# Antibody side chains at a strand-and-loop site on RBM12

This site on human RNA-binding protein 12 (RBM12) posed a problem of mixed chemistry. Aromatic rings lay beside positively charged and amide side chains, so an antibody Fv had to cover a partly greasy surface while accommodating polar groups that would otherwise face water.

Target sequence: FCVYLKGLPFEAENKHVIDFFKKLDIVEDSIYIAYGPNGKATGEGFVEFRNEADYKAALCRHKQYMGNRFIQVHPITK

Starting Fv: VH: QVQLVQSGAEVKKPGASVKVSCKASGYTFTSYYMNWVRQAPRQGLEWMGMIQPSEGETTLNQKFKDRVTMTRDTSTSTVYMELSSLRSEDTAVYYCARSGYETGDFYFDYWGQGTLVTVSS VL: DIVMTQTPLSLSVTPGQPASISCRSSESLLFTDGETHFYWYLHKPGQPPQLLIYLGSNRASGVPDRFSGSGSGTDFTLKISRVEAEDVGVYYCMQSYELPYTFGGGTKVEIK

Backbone model:
Amino acid sequence: FCVYLKGLPFEAENKHVIDFFKKLDIVEDSIYIAYGPNGKATGEGFVEFRNEADYKAALCRHKQYMGNRFIQVHPITK
Amino acid sequence: QVQLVQSGAEVKKPGASVKVSCKASGYTFTSYYMNWVRQAPRQGLEWMGMIQPSEGETTLNQKFKDRVTMTRDTSTSTVYMELSSLRSEDTAVYYCARSGYETGDFYFDYWGQGTLVTVSS
Amino acid sequence: DIVMTQTPLSLSVTPGQPASISCRSSESLLFTDGETHFYWYLHKPGQPPQLLIYLGSNRASGVPDRFSGSGSGTDFTLKISRVEAEDVGVYYCMQSYELPYTFGGGTKVEIK
Repeated sequence: FCVYLKGLPFEAENKHVIDFFKKLDIVEDSIYIAYGPNGKATGEGFVEFRNEADYKAALCRHKQYMGNRFIQVHPITK
Repeated sequence: QVQLVQSGAEVKKPGASVKVSCKASGYTFTSYYMNWVRQAPRQGLEWMGMIQPSEGETTLNQKFKDRVTMTRDTSTSTVYMELSSLRSEDTAVYYCARSGYETGDFYFDYWGQGTLVTVSS
Repeated sequence: DIVMTQTPLSLSVTPGQPASISCRSSESLLFTDGETHFYWYLHKPGQPPQLLIYLGSNRASGVPDRFSGSGSGTDFTLKISRVEAEDVGVYYCMQSYELPYTFGGGTKVEIK
């Protein structure tokens, strides 16, 4: 139950992802934030949820705000 | 039909508070943000903040965060904006305006008729 | 905060003539969804503001085709191909790329 994140703020950290998905049962060690060669976030990331209900609730947070930026939350199949 | 109907004009003294209501109809109330935008005389438009009605979470323009409270009543499909510690520069027309929540359409497609708040000694 | 700068501050236009209004943002408004989070509103006397153009160039429902929006990145233009008496009012650009949402200072359009 994994989602793909786009539009993350350049200063995004794991704590911001945890807060964005507050009240949902996330797999905290699954949080991945992509960084570019300059050490700043590229705006992409991934996170896993422990159950289907929280995964579906996470998809409903698509285009909600992390700080002053809205972000995209997409389903992912591997 | 989407309609946003606001409470009537108010006259207040400096230091008081005002609470403006915005009653929504014609759409699923909890599926859209409700925004508040004001316009002082001979001034432009200023975004004050928004509320997500399903859980009541608010996002406020930092300029107003210490003086503005936004609430909602989902049983009446009504949003409230309260501005405290009023000053003469708070004299303005206050509009509610809806924007997309789940759609991510962050623009104001429907506006209330406006509420004039006058702050005078 | 993203600053939105409109020019001119006012226009006096002969009926039937074109008008052009510019807006510049202090940052690019193109988001990773491929959309430009930029809008035009018209505030007619005695009415609430109304949406004219959304996402850079799309006309809102009921807006005549004499209105067109263009531009990308930081520079945006609203054109009215033939100004009519009902087009009188103040035009505002807005961004919703990031919070707080911000408006331009407005452009007043009058008929001379």

All structures and outcomes here were computed, and none was measured. Binder residues carry H: for the heavy chain or L: for the light chain, while target residues have no prefix. Numbering is sequential along each chain. Each variant was compared with the parent sequence, meaning the best design up to that point.

## 1. H:F106Q

In CDR-H3, H:F106 rested against K63, Y65 and F70 on the target's strands. Its replacement with glutamine was predicted to compromise affinity.

The variant could not be placed reliably on the target. A flexible amide was probably a poor substitute for a ring among aromatic neighbours. The parent sequence was kept.

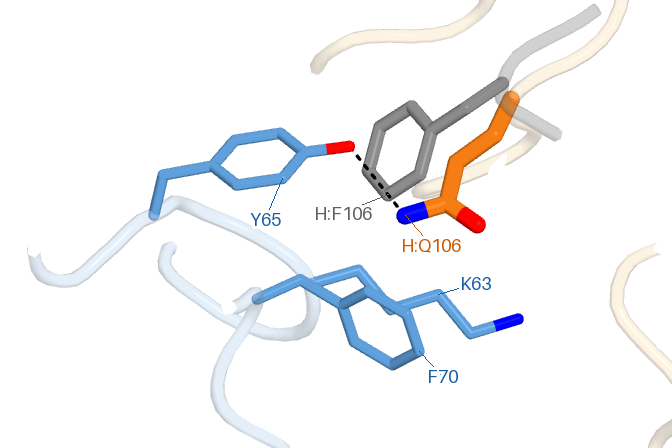
H:F106Q beside K63, Y65 and F70, with the old side chain in gray, the new one in orange and target residues in blue. Throughout, dashed lines are the polar contacts of just the one model drawn; the discussion ignores those that don't recur across predictions.

## 2. H:Y101D

H:Y101, also in CDR-H3, lay against Q64 and hydrogen-bonded to it. The aspartate variant was compared with the parent sequence, and its predicted binding was judged worse.

No dependable pose emerged. Aspartate may have been too short to reach Q64, and it offered little packing surface. Tyrosine stayed.

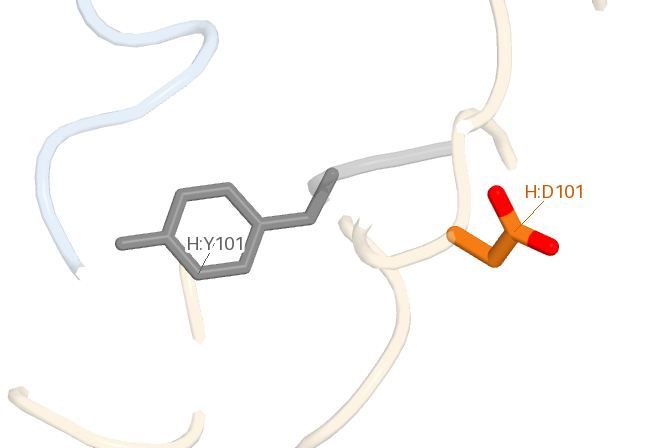
H:Y101D, with the old binder laid onto the new pose and no target residue near enough to draw.

## 3. L:H37V

Here L:H37, a CDR-L1 residue touching F70, was replaced with valine. Modelled binding was probably diminished.

The new contacts were uncertain, but a short, branched side chain might have covered F70 less well than the flat histidine ring did. The replacement was not kept.

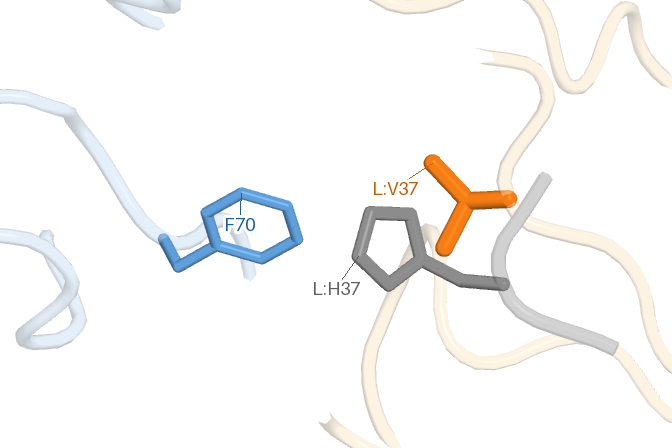
L:H37V next to the target's F70.

## 4. H:F106Y

This replacement added a hydroxyl to the CDR-H3 ring that lay against K63, Y65 and F70. Relative to the parent sequence, predicted affinity was greatly raised.

H:Y106 still packed against Y65 and F70, and it now hydrogen-bonded to the backbone of K63. Nearby, H:Y101 gained a backbone hydrogen bond to Q64. Tyrosine apparently added a polar anchor while preserving the aromatic fit that glutamine could not supply. This variant became the parent sequence.

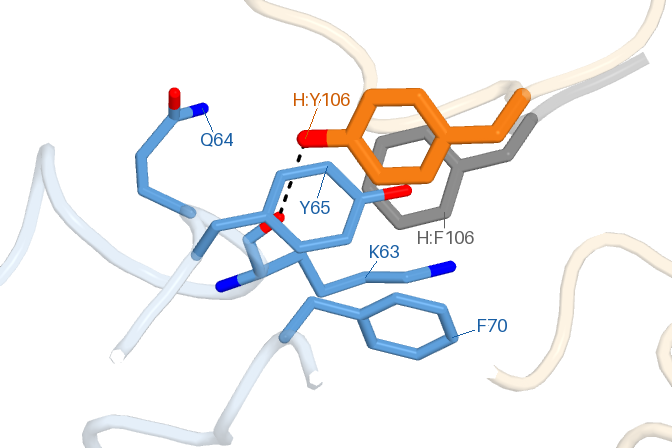
H:F106Y among K63, Q64, Y65 and F70.

## 5. L:E98T

In the new parent sequence, L:E98 of CDR-L3 formed a salt bridge with R69. Taken on its own, its replacement with threonine appeared binding-neutral in the model.

L:T98 hydrogen-bonded to the backbone of N68 instead. Elsewhere, H:Y33 gained a hydrogen bond to Q64 and L:D33 packed against K63. These contacts may have offset the lost bridge, or the bridge may have contributed little. Glutamate was retained.

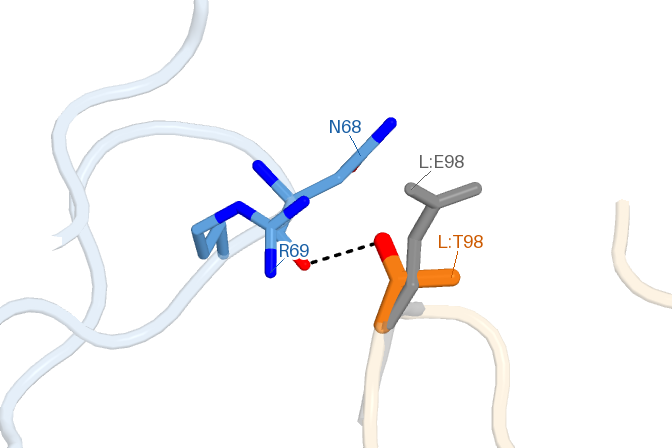
L:E98T near N68 and R69.

## 6. L:D33L

L:D33 in CDR-L1 made a salt bridge with K63. When leucine was introduced there, computed binding declined sharply.

The model gave no trustworthy arrangement for the complex. Leucine is not much larger than aspartate but has no charge, so the likely cost was leaving the lysine without its partner. The parent sequence stood.

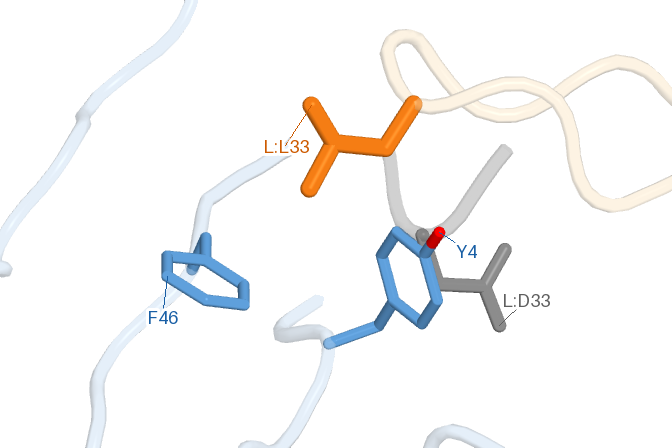
L:D33L with the target's Y4 and F46, the old binder laid onto the new pose.

## 7. L:Y97W

L:Y97 in CDR-L3 packed against R69 and hydrogen-bonded to it. Replacement with tryptophan was predicted to compromise affinity severely.

With no reliable pose, the contacts could not explain the loss. One possibility was that the bulkier indole did not fit beside the arginine. Tyrosine remained.

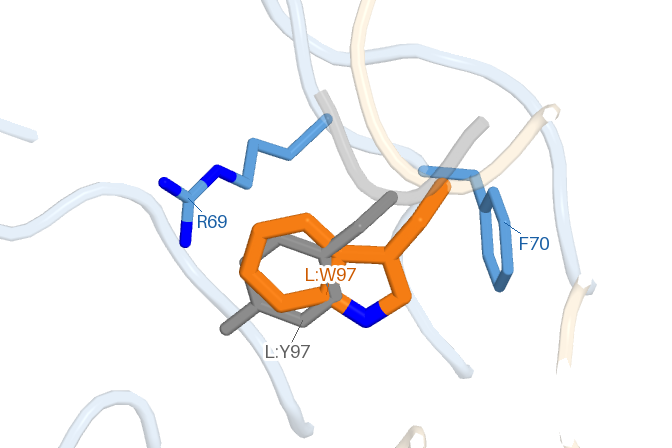
L:Y97W alongside R69 and F70.

## 8. H:T59H

H:T59 in CDR-H2 had no consistent contact with the target. The histidine variant was assessed against the parent sequence, and its predicted binding was judged better.

H:H59 reached Y65, against which H:M50 and H:Y106 already packed. The imidazole probably spanned a gap that threonine could not, enclosing the target's ring more fully. The replacement was carried forward with H:F106Y.

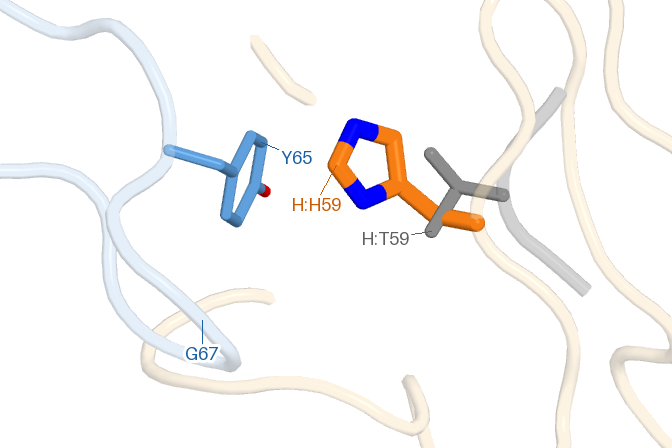
H:T59H near Y65 and G67.

## 9. L:H37T

Here the CDR-L1 histidine resting on F70 was exchanged for threonine. Modelled binding was greatly diminished.

L:T37 still touched F70, but contacts shifted along the loop. L:D33 gave up its salt bridge with K63 and instead packed against and hydrogen-bonded to Q72. L:E35 paired with K63, and L:F31 lost its contact with R69. As with valine, a small branched residue seemed a poor stand-in for the ring, which may have helped to position the loop. Histidine was kept.

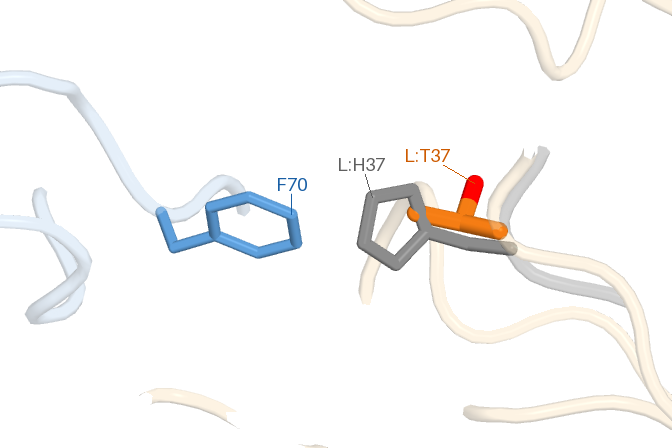
L:H37T beside F70.

## 10. L:H37W

Tryptophan offered a larger ring system in place of the same histidine next to F70. Relative to the parent sequence, expected affinity was neither raised nor lowered.

L:W37 packed against both F70 and K63, while H:Y101 traded its backbone hydrogen bond to Q64 for a side-chain one. The position evidently had room for a larger aromatic group, although the extra contact brought no net benefit. The parent sequence was unchanged.

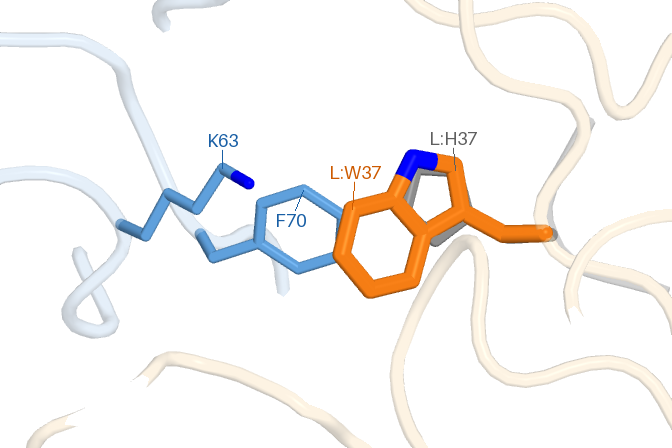
L:H37W with K63 and F70.

## 11. L:H37K

This variant put a flexible, positively charged lysine where histidine met F70. Taken on its own, the replacement appeared to disfavor predicted binding strongly.

The binding geometry remained unresolved. Lysine lacked a flat face for F70, and its charge may also have repelled the nearby K63. It was not carried forward.

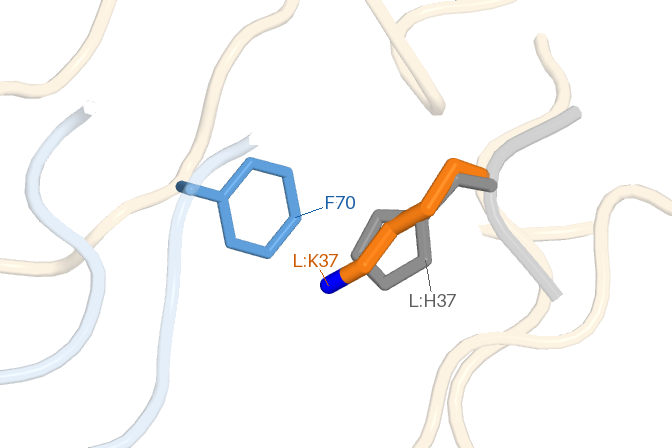
L:H37K near F70.

## 12. L:H37Y

Tyrosine replaced the imidazole touching F70 with a phenol. When it was introduced into the parent sequence, computed binding improved slightly.

L:Y37 packed against K63 and F70, as tryptophan had, but also hydrogen-bonded to K63. H:G104 gained a backbone hydrogen bond to the same lysine. These polar contacts plausibly supplied the small advantage. L:H37Y joined H:F106Y + H:T59H in the parent sequence.

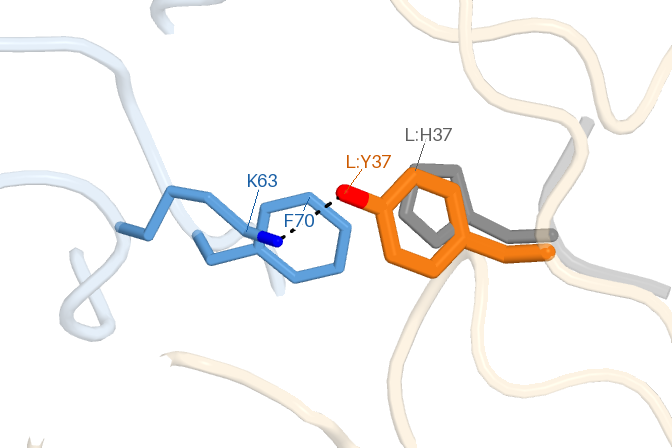
L:H37Y alongside K63 and F70.

## 13. L:L99M

L:L99 in CDR-L3 lay against Y65 and N68, and its backbone hydrogen-bonded to that of N68. Replacement with methionine was predicted to compromise affinity.

L:M99 kept these contacts, although H:Y101 lost its backbone hydrogen bond to Q64. The local contacts did not explain the decline, but methionine's greater flexibility may have carried a cost. Leucine stayed.

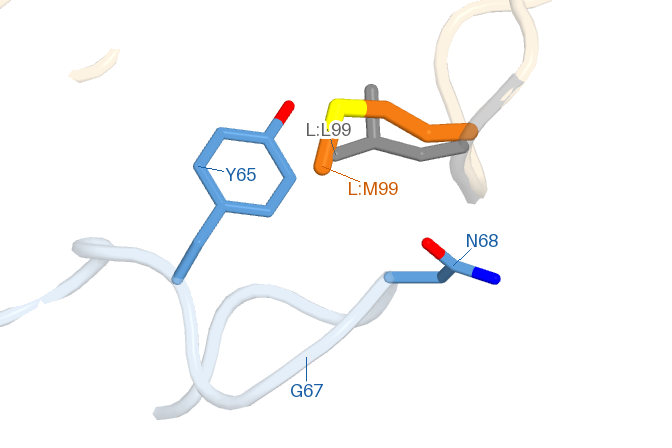
L:L99M near Y65, G67 and N68.

## 14. L:L99W

The same leucine, bordering Y65 and N68, was replaced with tryptophan. Set against the parent sequence, the variant's predicted binding was judged worse.

L:W99 preserved leucine's contacts and reached G67, and L:F31 gained contact with I71. However, H:M50 and H:H59 both lost their packing against Y65. The indole may have crowded that tyrosine's surroundings, which, together with the methionine result, suggested a preference for leucine's compact shape. The parent sequence was retained.

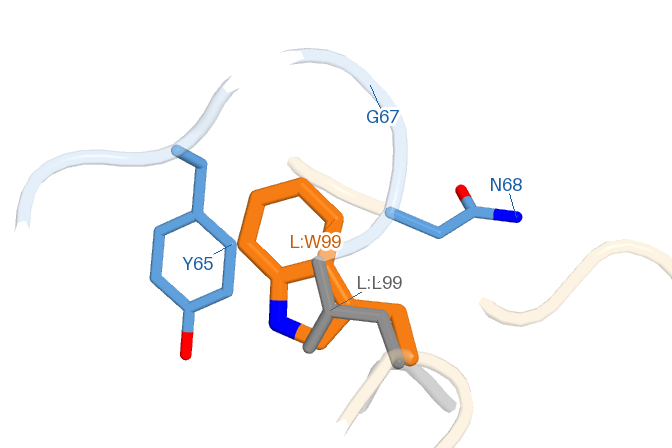
L:L99W with Y65, G67 and N68.

## The resulting design

The best design was H:T59H + H:F106Y + L:H37Y, predicted to bind far better than the starting Fv. Confidence in its modelled interface was moderate.

Final Fv: VH: QVQLVQSGAEVKKPGASVKVSCKASGYTFTSYYMNWVRQAPRQGLEWMGMIQPSEGETHLNQKFKDRVTMTRDTSTSTVYMELSSLRSEDTAVYYCARSGYETGDYYFDYWGQGTLVTVSS VL: DIVMTQTPLSLSVTPGQPASISCRSSESLLFTDGETYFYWYLHKPGQPPQLLIYLGSNRASGVPDRFSGSGSGTDFTLKISRVEAEDVGVYYCMQSYELPYTFGGGTKVEIK

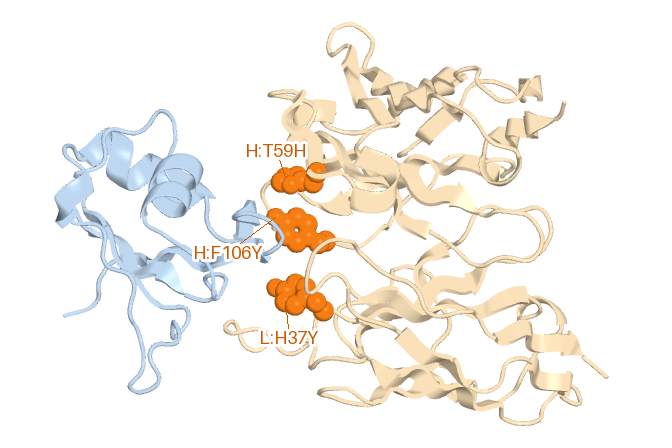
The whole final complex, with the target in pale blue, the binder in pale orange and the side chains that differ from the start as orange spheres.

## What the site asked of a binder

The predictions favored aromatic cover for Y65 and F70, combined with polar partners for K63. Tyrosine served both purposes at H:106, where the gain was large, and at L:37, where it was slight. Histidine at H:59 extended the packing around Y65. The models also favored keeping aspartate at L:33 opposite K63, tyrosine at H:101 against Q64, tyrosine at L:97 against R69, and leucine at L:99 against Y65 and N68. L:98 accepted either glutamate or threonine.

Other contacts in the final model went untested. H:M50 and L:Y101 met Y65, H:E55 paired with K23, L:T32 hydrogen-bonded to Q72, and L:F31 lay across G7, R69, F70 and Q72.

The predictions argued against trading the rings at H:101, H:106 or L:37 for small or flexible side chains, removing the negative charge at L:33, or adding a positive one at L:37. Size alone was not rewarded: tryptophan was merely tolerated at L:37 and was disfavored at L:97 and L:99.